How does a binder grip a surface that is both oily and charged? This site on a VOC family protein from Actinomycetota has strands rich in nonpolar side chains, with arginines and some acidic residues nearby. Covering it displaces water from both kinds of group.

The target sequence is: MRVELRALRLADPPERWEALGFDVSDASCDLGGVRLQLGARGSGITGWTLSGIAVGTREIDGLETEVAGEVSPPEAATHPNGALAVDHVVVTTPDFERTATALDVAGMSLRRVVERRDGGRMGFRRLGPAILELVETKDGPSGPARFWGLVVVVDDLHALAGRLGEQLASIRDAVQPGRRIATLRASAGLGEAVAFISPERH

The binder, a nanobody (VHH), starts as: EVQLVESGGGLVQTGGSLRLSCTASGSISDFNYMGWYRQVPGTQYELVAGIFDGGSTDYEDSVKGRFTISRDNAKNTLYLQMNSLKPEDTGMYYCAGLRLGSESFSWGQGTQVTVSS

This is the structural model for those sequences.
Amino acid sequence: MRVELRALRLADPPERWEALGFDVSDASCDLGGVRLQLGARGSGITGWTLSGIAVGTREIDGLETEVAGEVSPPEAATHPNGALAVDHVVVTTPDFERTATALDVAGMSLRRVVERRDGGRMGFRRLGPAILELVETKDGPSGPARFWGLVVVVDDLHALAGRLGEQLASIRDAVQPGRRIATLRASAGLGEAVAFISPERH
Amino acid sequence: EVQLVESGGGLVQTGGSLRLSCTASGSISDFNYMGWYRQVPGTQYELVAGIFDGGSTDYEDSVKGRFTISRDNAKNTLYLQMNSLKPEDTGMYYCAGLRLGSESFSWGQGTQVTVSS
């Protein structure tokens, strides 16, 4: 059975996501088969919901986890800001091997691992509509994996820059050829890191 | 390309203090994670301290309680306050930043810290 990302729980108040031009209904924001559940307790991204993993799973290396049953993905929603989908959910870890092993045990083996100049690693695995990206932040000491943020696909990144003004950093080239990306600045008031990326070209 | 520039290094006696500063040619608020790394030549880079744009921090065990990382977006500056310095803290200190969706850190050229006995 394939493991798929179905939802992310975010502590951000729904009105902050609305202010960025997302269509929010009943504290939920649907992005290409992934539901953002807003207004959770805590800070930032507080958990995820996965399908295709063992019933009763409550956490993966400190990442609070819920298991989805046989439920259809949320309907596609249109957003005033042009958002289409979650491209990446990004997790940080102080211990890459420990987190990678926990993911593997849960059925989410990393498919690609790259090494950075500092010796730190990044790992990638598709979870249905979105990609899991694991980022090593330092060598050594204990501490759980943590949700860092997400990258959202938007149909017209330049139009979004016009809408958000100074809340959006300068548009730059993404790692993927032909795609552009811009970071949402902390001044936008979200508790997690967010970036917006242009669609893949075919 | 964003350039990072460190300053504030120097020679200090054991037990002394230094404050390192790092500025960016662009805005440091564009980085979702920033950190200080140090290196003794011929070795791997070691993370000293890191800070996420939400304010949470990580510290290498040997510097906890002695070093403090902070970020001042208004001054466009990342800081490392280093107290109770020890000879083993000697090294080249680098500022680094990571933006969400990037494959690699942006790195400064480094500032030397030397702690004498």
């Amino acid at each position: 059975m394939r493991v798929e990302l179905r939802a992310l729980r975010l502590a951000d108040p729904p009105e902050r996501w609305e202010a960025l031009g997302f269509d929010v209904s009943d504290a939920s924001c649907d992005l290409g088969g992934v539901r953002l559940q807003l207004g959770a307790r805590g800070s930032g991204i507080t958990g995820w919901t996965l399908s295709g993993i063992a019933v009763g799973t409550r956490e993966i290396d400190g990442l609070e986890t819920e298991v989805a049953g046989e439920v259809s993905p949320p309907e596609a929603a249109t957003h005033p800001n042009g958002a289409l989908a979650v491209d990446h959910v990004v997790v940080t870890t102080p211990d890459f091997e420990r987190t990678a092993t926990a993911l593997d045990v849960a059925g989410m083996s990393l498919r690609r691992v790259v090494e950075r100049r500092d010796g730190g690693r990044m790992g990638f695995r598709r979870l249905g509509p979105a990609i899991l990206e694991l980022v090593e932040t330092k060598d050594g000491p204990s501490g759980p994996a943590r949700f860092w943020g997400l990258v959202v696909v938007v149909d017209d990144l330049h139009a979004l820059a016009g809408r958000l003004g100074e809340q959006l950093a300068s548009i730059r080239d993404a790692v993927q050829p032909g795609r552009r990306i811009a970071t949402l600045r902390a001044s936008a008031g979200l508790g997690e890191a967010v970036a917006f990326i242009s669609p893949e070209r075919h | 390309e964003v350039q990072l520039v460190e300053s504030g290094g120097g020679l200090v006696q054991t037990g002394g203090s230094l404050r390192l500063s790092c500025t960016a040619s662009g805005s440091i608020s564009d980085f979702n994670y920033m950190g200080w790394y140090r290196q003794v030549p011929g070795t791997q880079y070691e993370l000293v301290a890191g800070i996420f744009d939400g304010g949470s921090t990580d510290y290498e065990d040997s510097v906890k309680g002695r070093f403090t990382i902070s970020r001042d977006n208004a001054k466009n500056t990342l800081y490392l306050q280093m107290n109770s310095l020890k000879p083993e803290d000697t090294g080249m200190y680098y500022c680094a930043g990571l933006r969400l969706g990037s494959e690699s850190f942006s790195w400064g050229q480094g500032t030397q810290v030397t702690v004498s006995s």

All structures and binding effects here are computed, not measured. Residues are numbered sequentially along each chain, not by an antibody scheme. Every mutation is in the binder, and each step is compared with the reference, the best design up to that point.

Does S102→D make the binder stickier to the target? Yes, it is predicted to be far stickier. The serine in CDR3 only grazes target M122, R172 and V175, whereas the aspartate forms a salt bridge with R172. Giving that arginine a negative partner probably explains the gain. The mutation enters the reference.

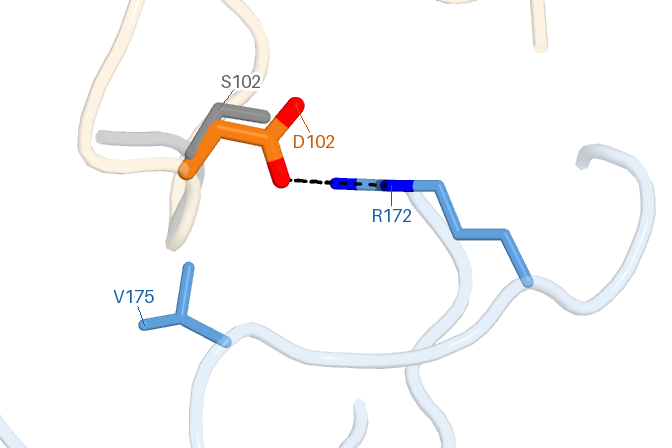
S102→D is shown with target R172 and V175, with the old side chain gray, the new one orange and target residues blue. Only one of the repeated predictions is pictured each time, with dashes for its possible hydrogen bonds; the text counts only contacts that most of the models share.

Would Y33→R hurt how the binder sticks? Yes, it is predicted to hurt badly. The CDR1 tyrosine rests against target W148, and with arginine the binder cannot be placed reliably. A flexible cation may be a poor substitute for an aromatic ring here. The reference stays.

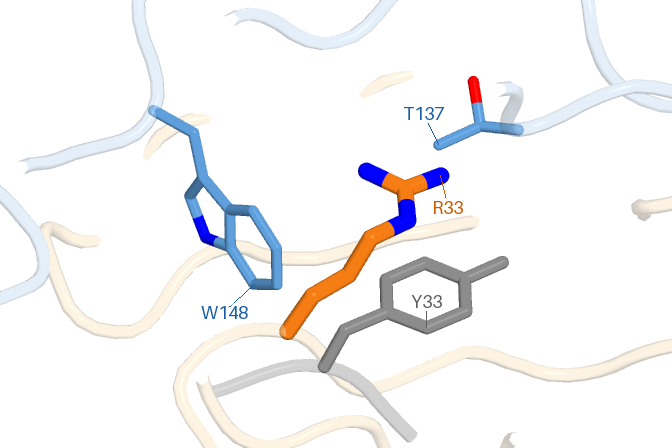
Y33→R is shown with target T137 and W148.

Would S104→D tighten or loosen the grip? It should tighten it. The CDR3 serine hardly reaches target M122, while the aspartate lies against target R116 and hydrogen-bonds to the backbone of R117. A carboxylate plausibly suits this arginine-rich edge. Binder D53 also gains contact with target A186, though binder F52 leaves target T92. D104 is carried forward.

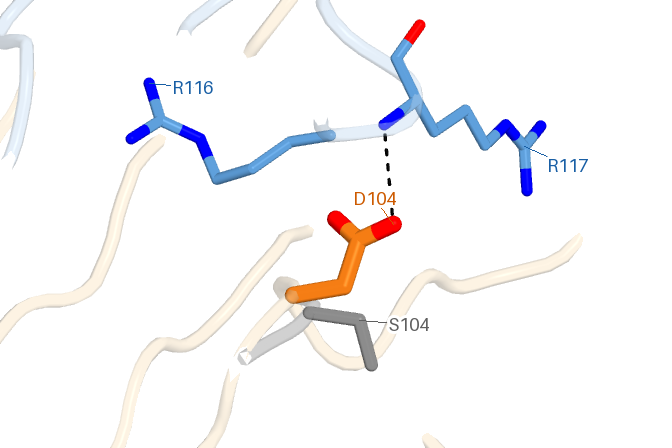
S104→D is shown with target R116 and R117.

Do D30→N and R99→Q leave affinity intact? No, predicted affinity drops sharply. In CDR1, N30 keeps the backbone hydrogen bond to target T183 but loses the salt bridge with R185 and the contact with A169. In CDR3, Q99 replaces a like-charge encounter with target R172 by hydrogen bonds to R172 and T183. Elsewhere, binder L100 and D104 lose hydrogen bonds. The losses seem to outweigh the gains, but neither mutation can be blamed alone. Both are dropped.

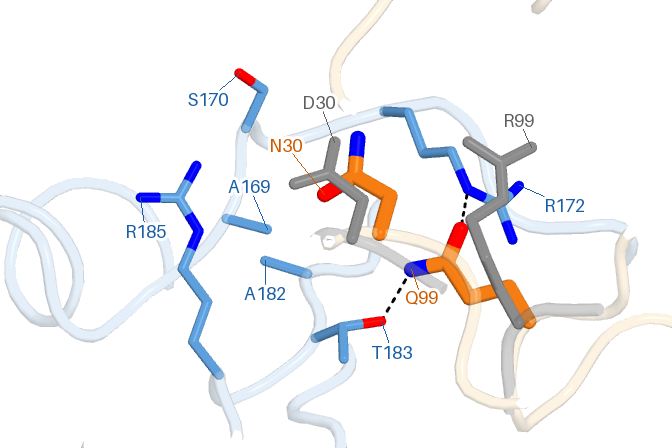
D30→N and R99→Q are shown with target A169, R172, T183 and R185.

Do L100→I and D102→E weaken binding? Yes, they are predicted to. In CDR3, isoleucine occupies much the same nonpolar pocket as leucine, trading target V151 for G149, but lacks its backbone hydrogen bond to target R172. Glutamate retains the salt bridge to that arginine. Either the altered branching or the longer acid may fit less well, and the reference is unchanged.

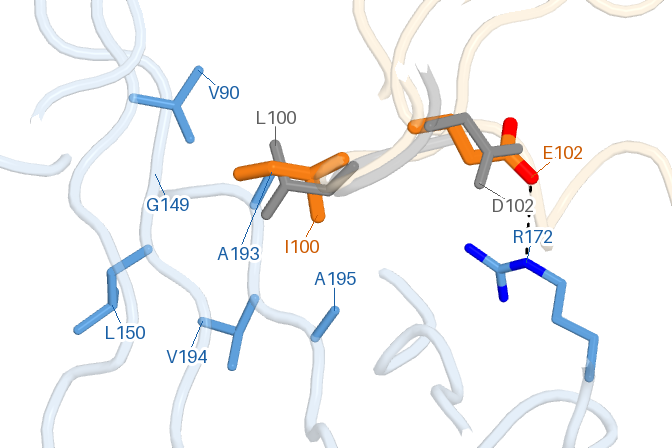
L100→I and D102→E are shown with target V90, G149, L150, R172 and A193 to A195.

Do Y33→R and R99→Y make the binder stickier? No, it should be far less sticky. Position 33 exchanges its contact with target W148 for a salt bridge with D139, and Y99 stays against target R172 without the like charge. However, binder S29, N32 and D53 lose interactions with target R185, A193 and A186, respectively. Better charge pairing apparently cannot cover these losses, and neither mutation is kept.

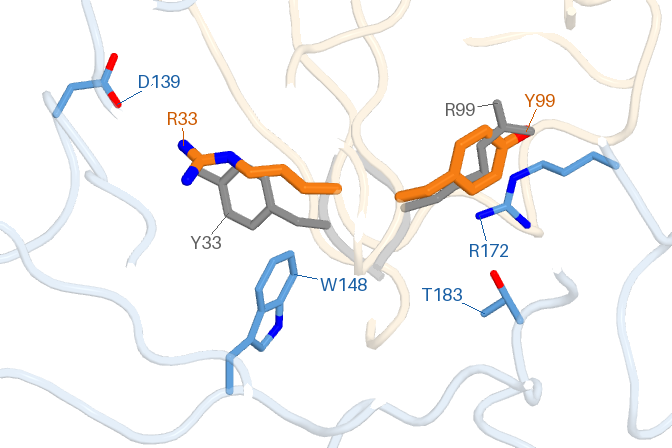
Y33→R and R99→Y are shown with target D139, W148, R172 and T183.

Would N32→D with D104→S hurt sticking? Yes, a large loss is predicted. In CDR1, D32 meets target W148 and A193 as asparagine does, but brings a charge to nonpolar neighbours. S104 gives up the hydrogen bond to the backbone of target R117 and only brushes R116. Binder framework residues Y37 and Y45 also lose interactions with target D118 and R117. Either mutation could be costly, and the reference stands.

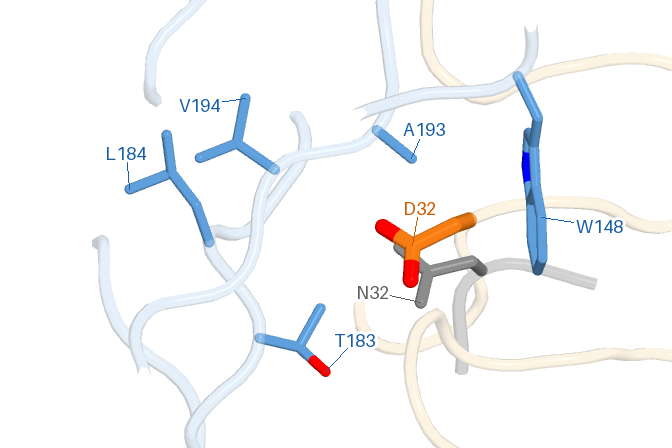
N32→D is shown with target W148, T183, L184, A193 and V194.

Would D58→Y tighten or loosen the grip? Neither, by prediction. The CDR2 aspartate skims target G140, while the tyrosine leans on D139. Extra contact with this target loop seems to be worth little, so D58 remains.

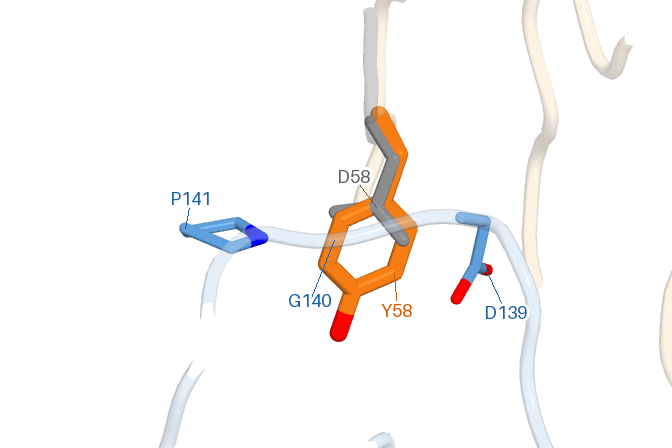
D58→Y is shown with target D139, G140 and P141.

Do R99→Y and D104→N leave affinity intact? No, computed affinity falls steeply. Y99 again removes the like charge beside target R172, but binder L100 loses its backbone hydrogen bond to that residue. N104, similar to aspartate in shape but neutral, scarcely meets target R116 and loses the bond to the R117 backbone. This suggests that charge matters at 104, although Y99 may share the blame. Both are set aside.

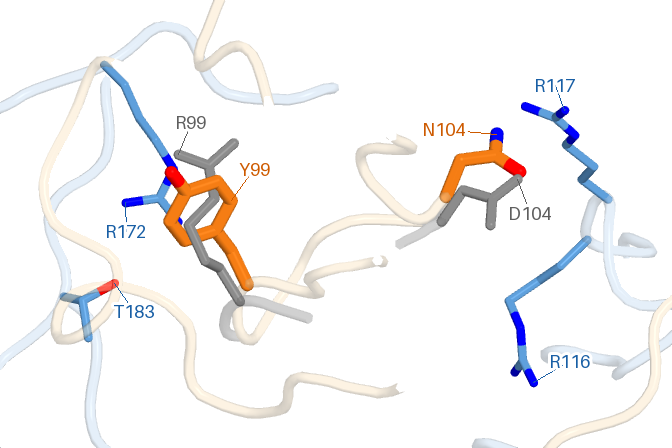
R99→Y and D104→N are shown with target R116, R117, R172 and T183.

Does R99→K weaken binding? No, modelled binding looks about the same. Lysine, like arginine, sits against target R172 and holds a positive charge near it. With the chemistry so little changed, a similar result makes sense. The reference keeps R99.

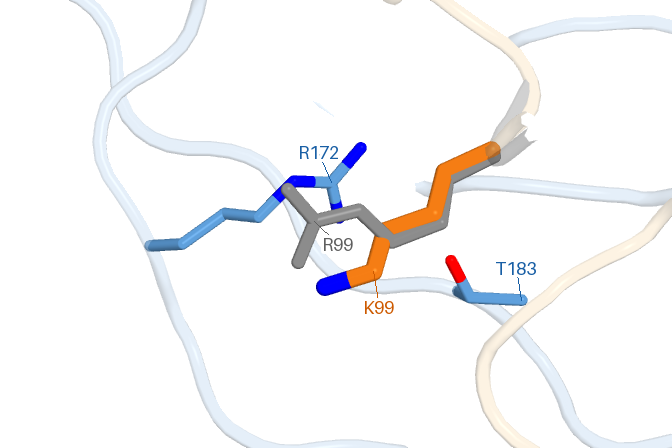
R99→K is shown with target R172 and T183.

Do G101→V and F105→E make the binder stickier? No, it is expected to be much less sticky. In the reference CDR3, G101 lightly touches target V175 and I181, and F105 lies along target R116. The variant has no trustworthy placement, so its contacts cannot explain the result. Valine may restrict a turn that needs glycine, or the lost ring may matter. Neither is adopted.

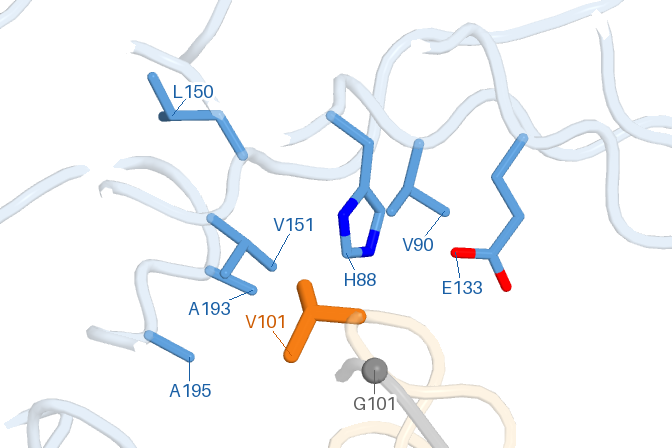
G101→V is shown with target H88, V90, E133, L150, V151, A193 and A195.

Would L100→E hurt sticking? Yes, it is predicted to hurt severely. Leucine nestles among target V90, W148, L150, V151, A193, V194 and A195. With glutamate, no dependable complex emerges, probably because burying a charge in this oily pocket costs too much. L100 stays.

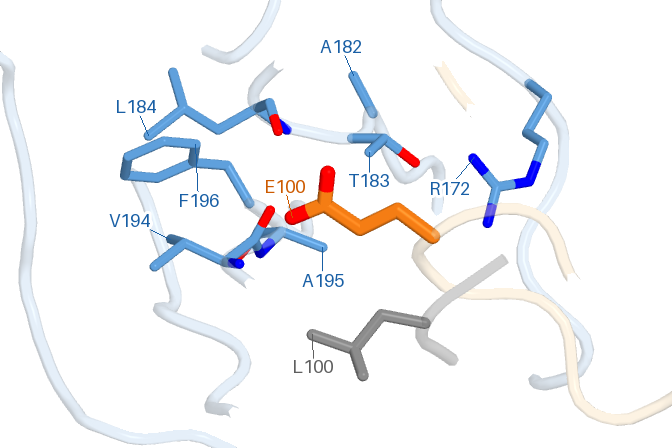
L100→E, laid onto the earlier design's pose, is shown with target R172, T183, V194 and A195.

Would D30→I and L100→F tighten or loosen the grip? They should loosen it greatly. I30 has no lasting contact with the target, forfeiting A169, T183 and the R185 salt bridge. F100 keeps leucine's contacts and adds target G149 and a backbone hydrogen bond to T183, while binder S29, N32 and Y37 lose interactions. The missing aspartate is a plausible cause, but the larger ring could also shift the binder. The reference holds.

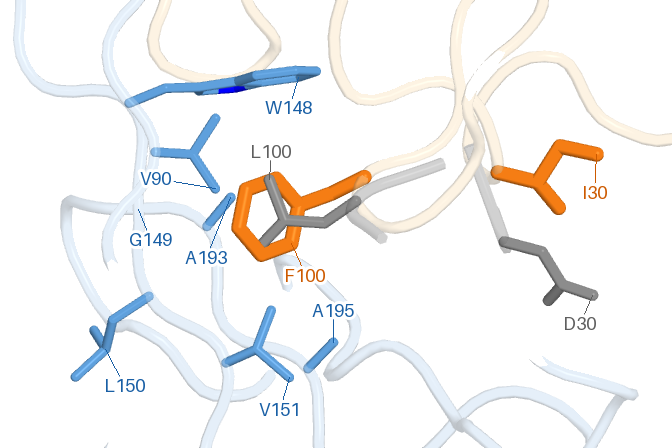
D30→I and L100→F are shown with target V90, W148 to V151, A193 and A195.

Do S29→A and F52→Y leave affinity intact? No, predicted affinity actually increases. In CDR1, A29 still touches target R185, though without serine's hydrogen bond. In CDR2, Y52 rests against target W148 as phenylalanine does. These contacts do not explain the gain, and neither mutation can take sole credit. Both join the reference.

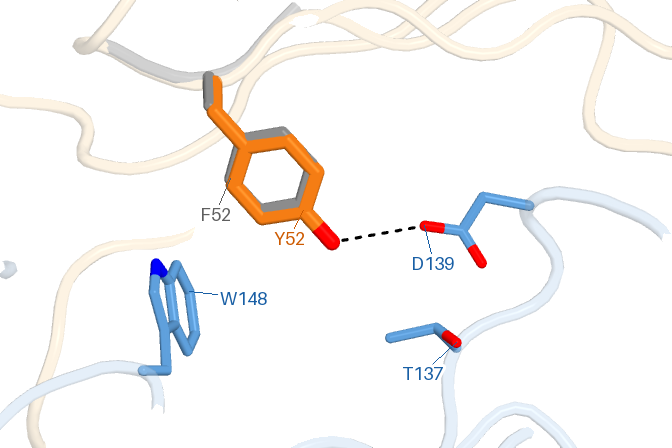
F52→Y is shown with target T137, D139 and W148.

Does D104→S weaken binding? Yes, modelled binding is far weaker. Serine only grazes target M122, abandoning R116 and the R117 backbone. Binder Y37 also loses its hold on target D118, and binder Y45 its packing against target R117. Because this mutation is made alone, it suggests that D104 helps seat the framework against that target loop as well. D104 is retained.

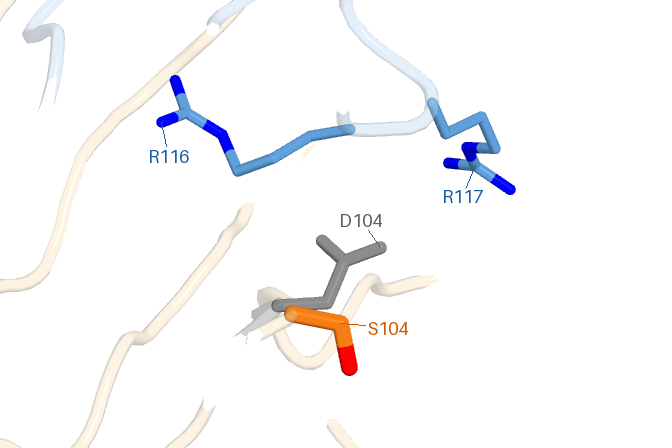
D104→S is shown with target R116 and R117.

Do Y33→E and L98→F make the binder stickier? No, it is predicted to be less sticky. E33 stays against target W148 and adds a hydrogen bond to it, while F98 in CDR3 keeps target W148 but loses M122. Binder A29, N32 and Y45 also shed contacts. The new bond apparently fails to repay the poorer packing, though the two effects cannot be separated. Neither is kept.

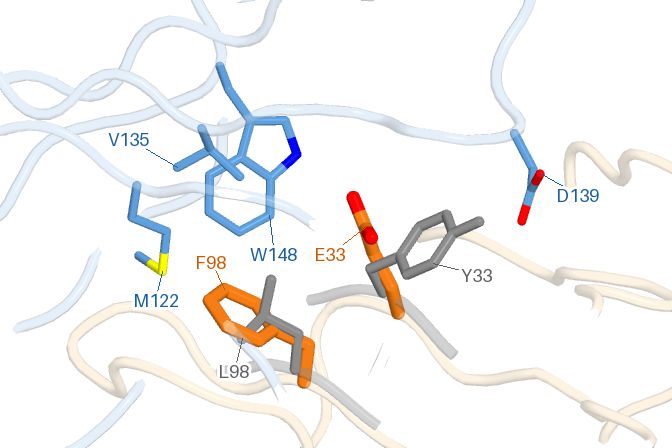
Y33→E and L98→F are shown with target M122, V135, D139 and W148.

The best design overall carries S29→A, F52→Y, S102→D and S104→D. It is predicted to bind far better than the start, with a confidently modelled interface.

Its sequence is: EVQLVESGGGLVQTGGSLRLSCTASGSIADFNYMGWYRQVPGTQYELVAGIYDGGSTDYEDSVKGRFTISRDNAKNTLYLQMNSLKPEDTGMYYCAGLRLGDEDFSWGQGTQVTVSS

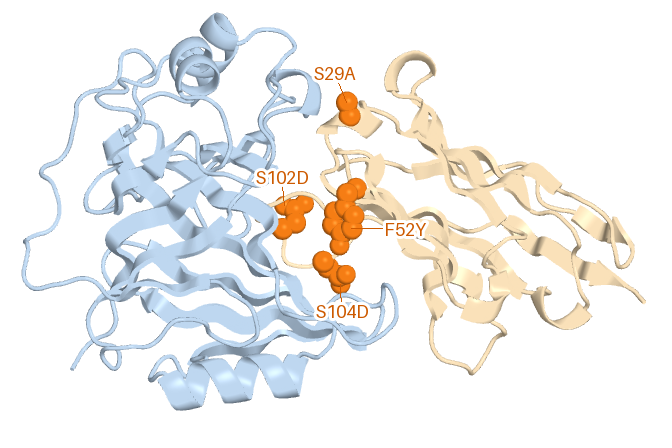
The final complex is shown with the target pale blue, the binder pale orange and the side chains that differ from the start as orange spheres.

For this target, the predictions favor a nonpolar centre flanked by well-placed acids. Binder L100 fills the pocket on the strands, while binder N32, Y33, Y52 and L98 surround target W148. Binder D102 pairs with target R172, and binder D104 engages target R116 and R117; both aspartates are supported by single mutations. Binder D30 pairs with target R185 and looks worth keeping, though that evidence, like that for binder A29 and Y52, comes from paired mutations. The binder's aromatic Y37, Y45, F105 and W107 cover target R116 to D118.

Binder position 58 tolerates tyrosine and 99 tolerates lysine, but no variant that neutralizes 99 improves, each also carrying another mutation. The predictions argue most clearly against an acid at 100, arginine at 33 and serine at 102 or 104. Match the target's arginines with short acidic side chains, and keep charge out of the pocket between them.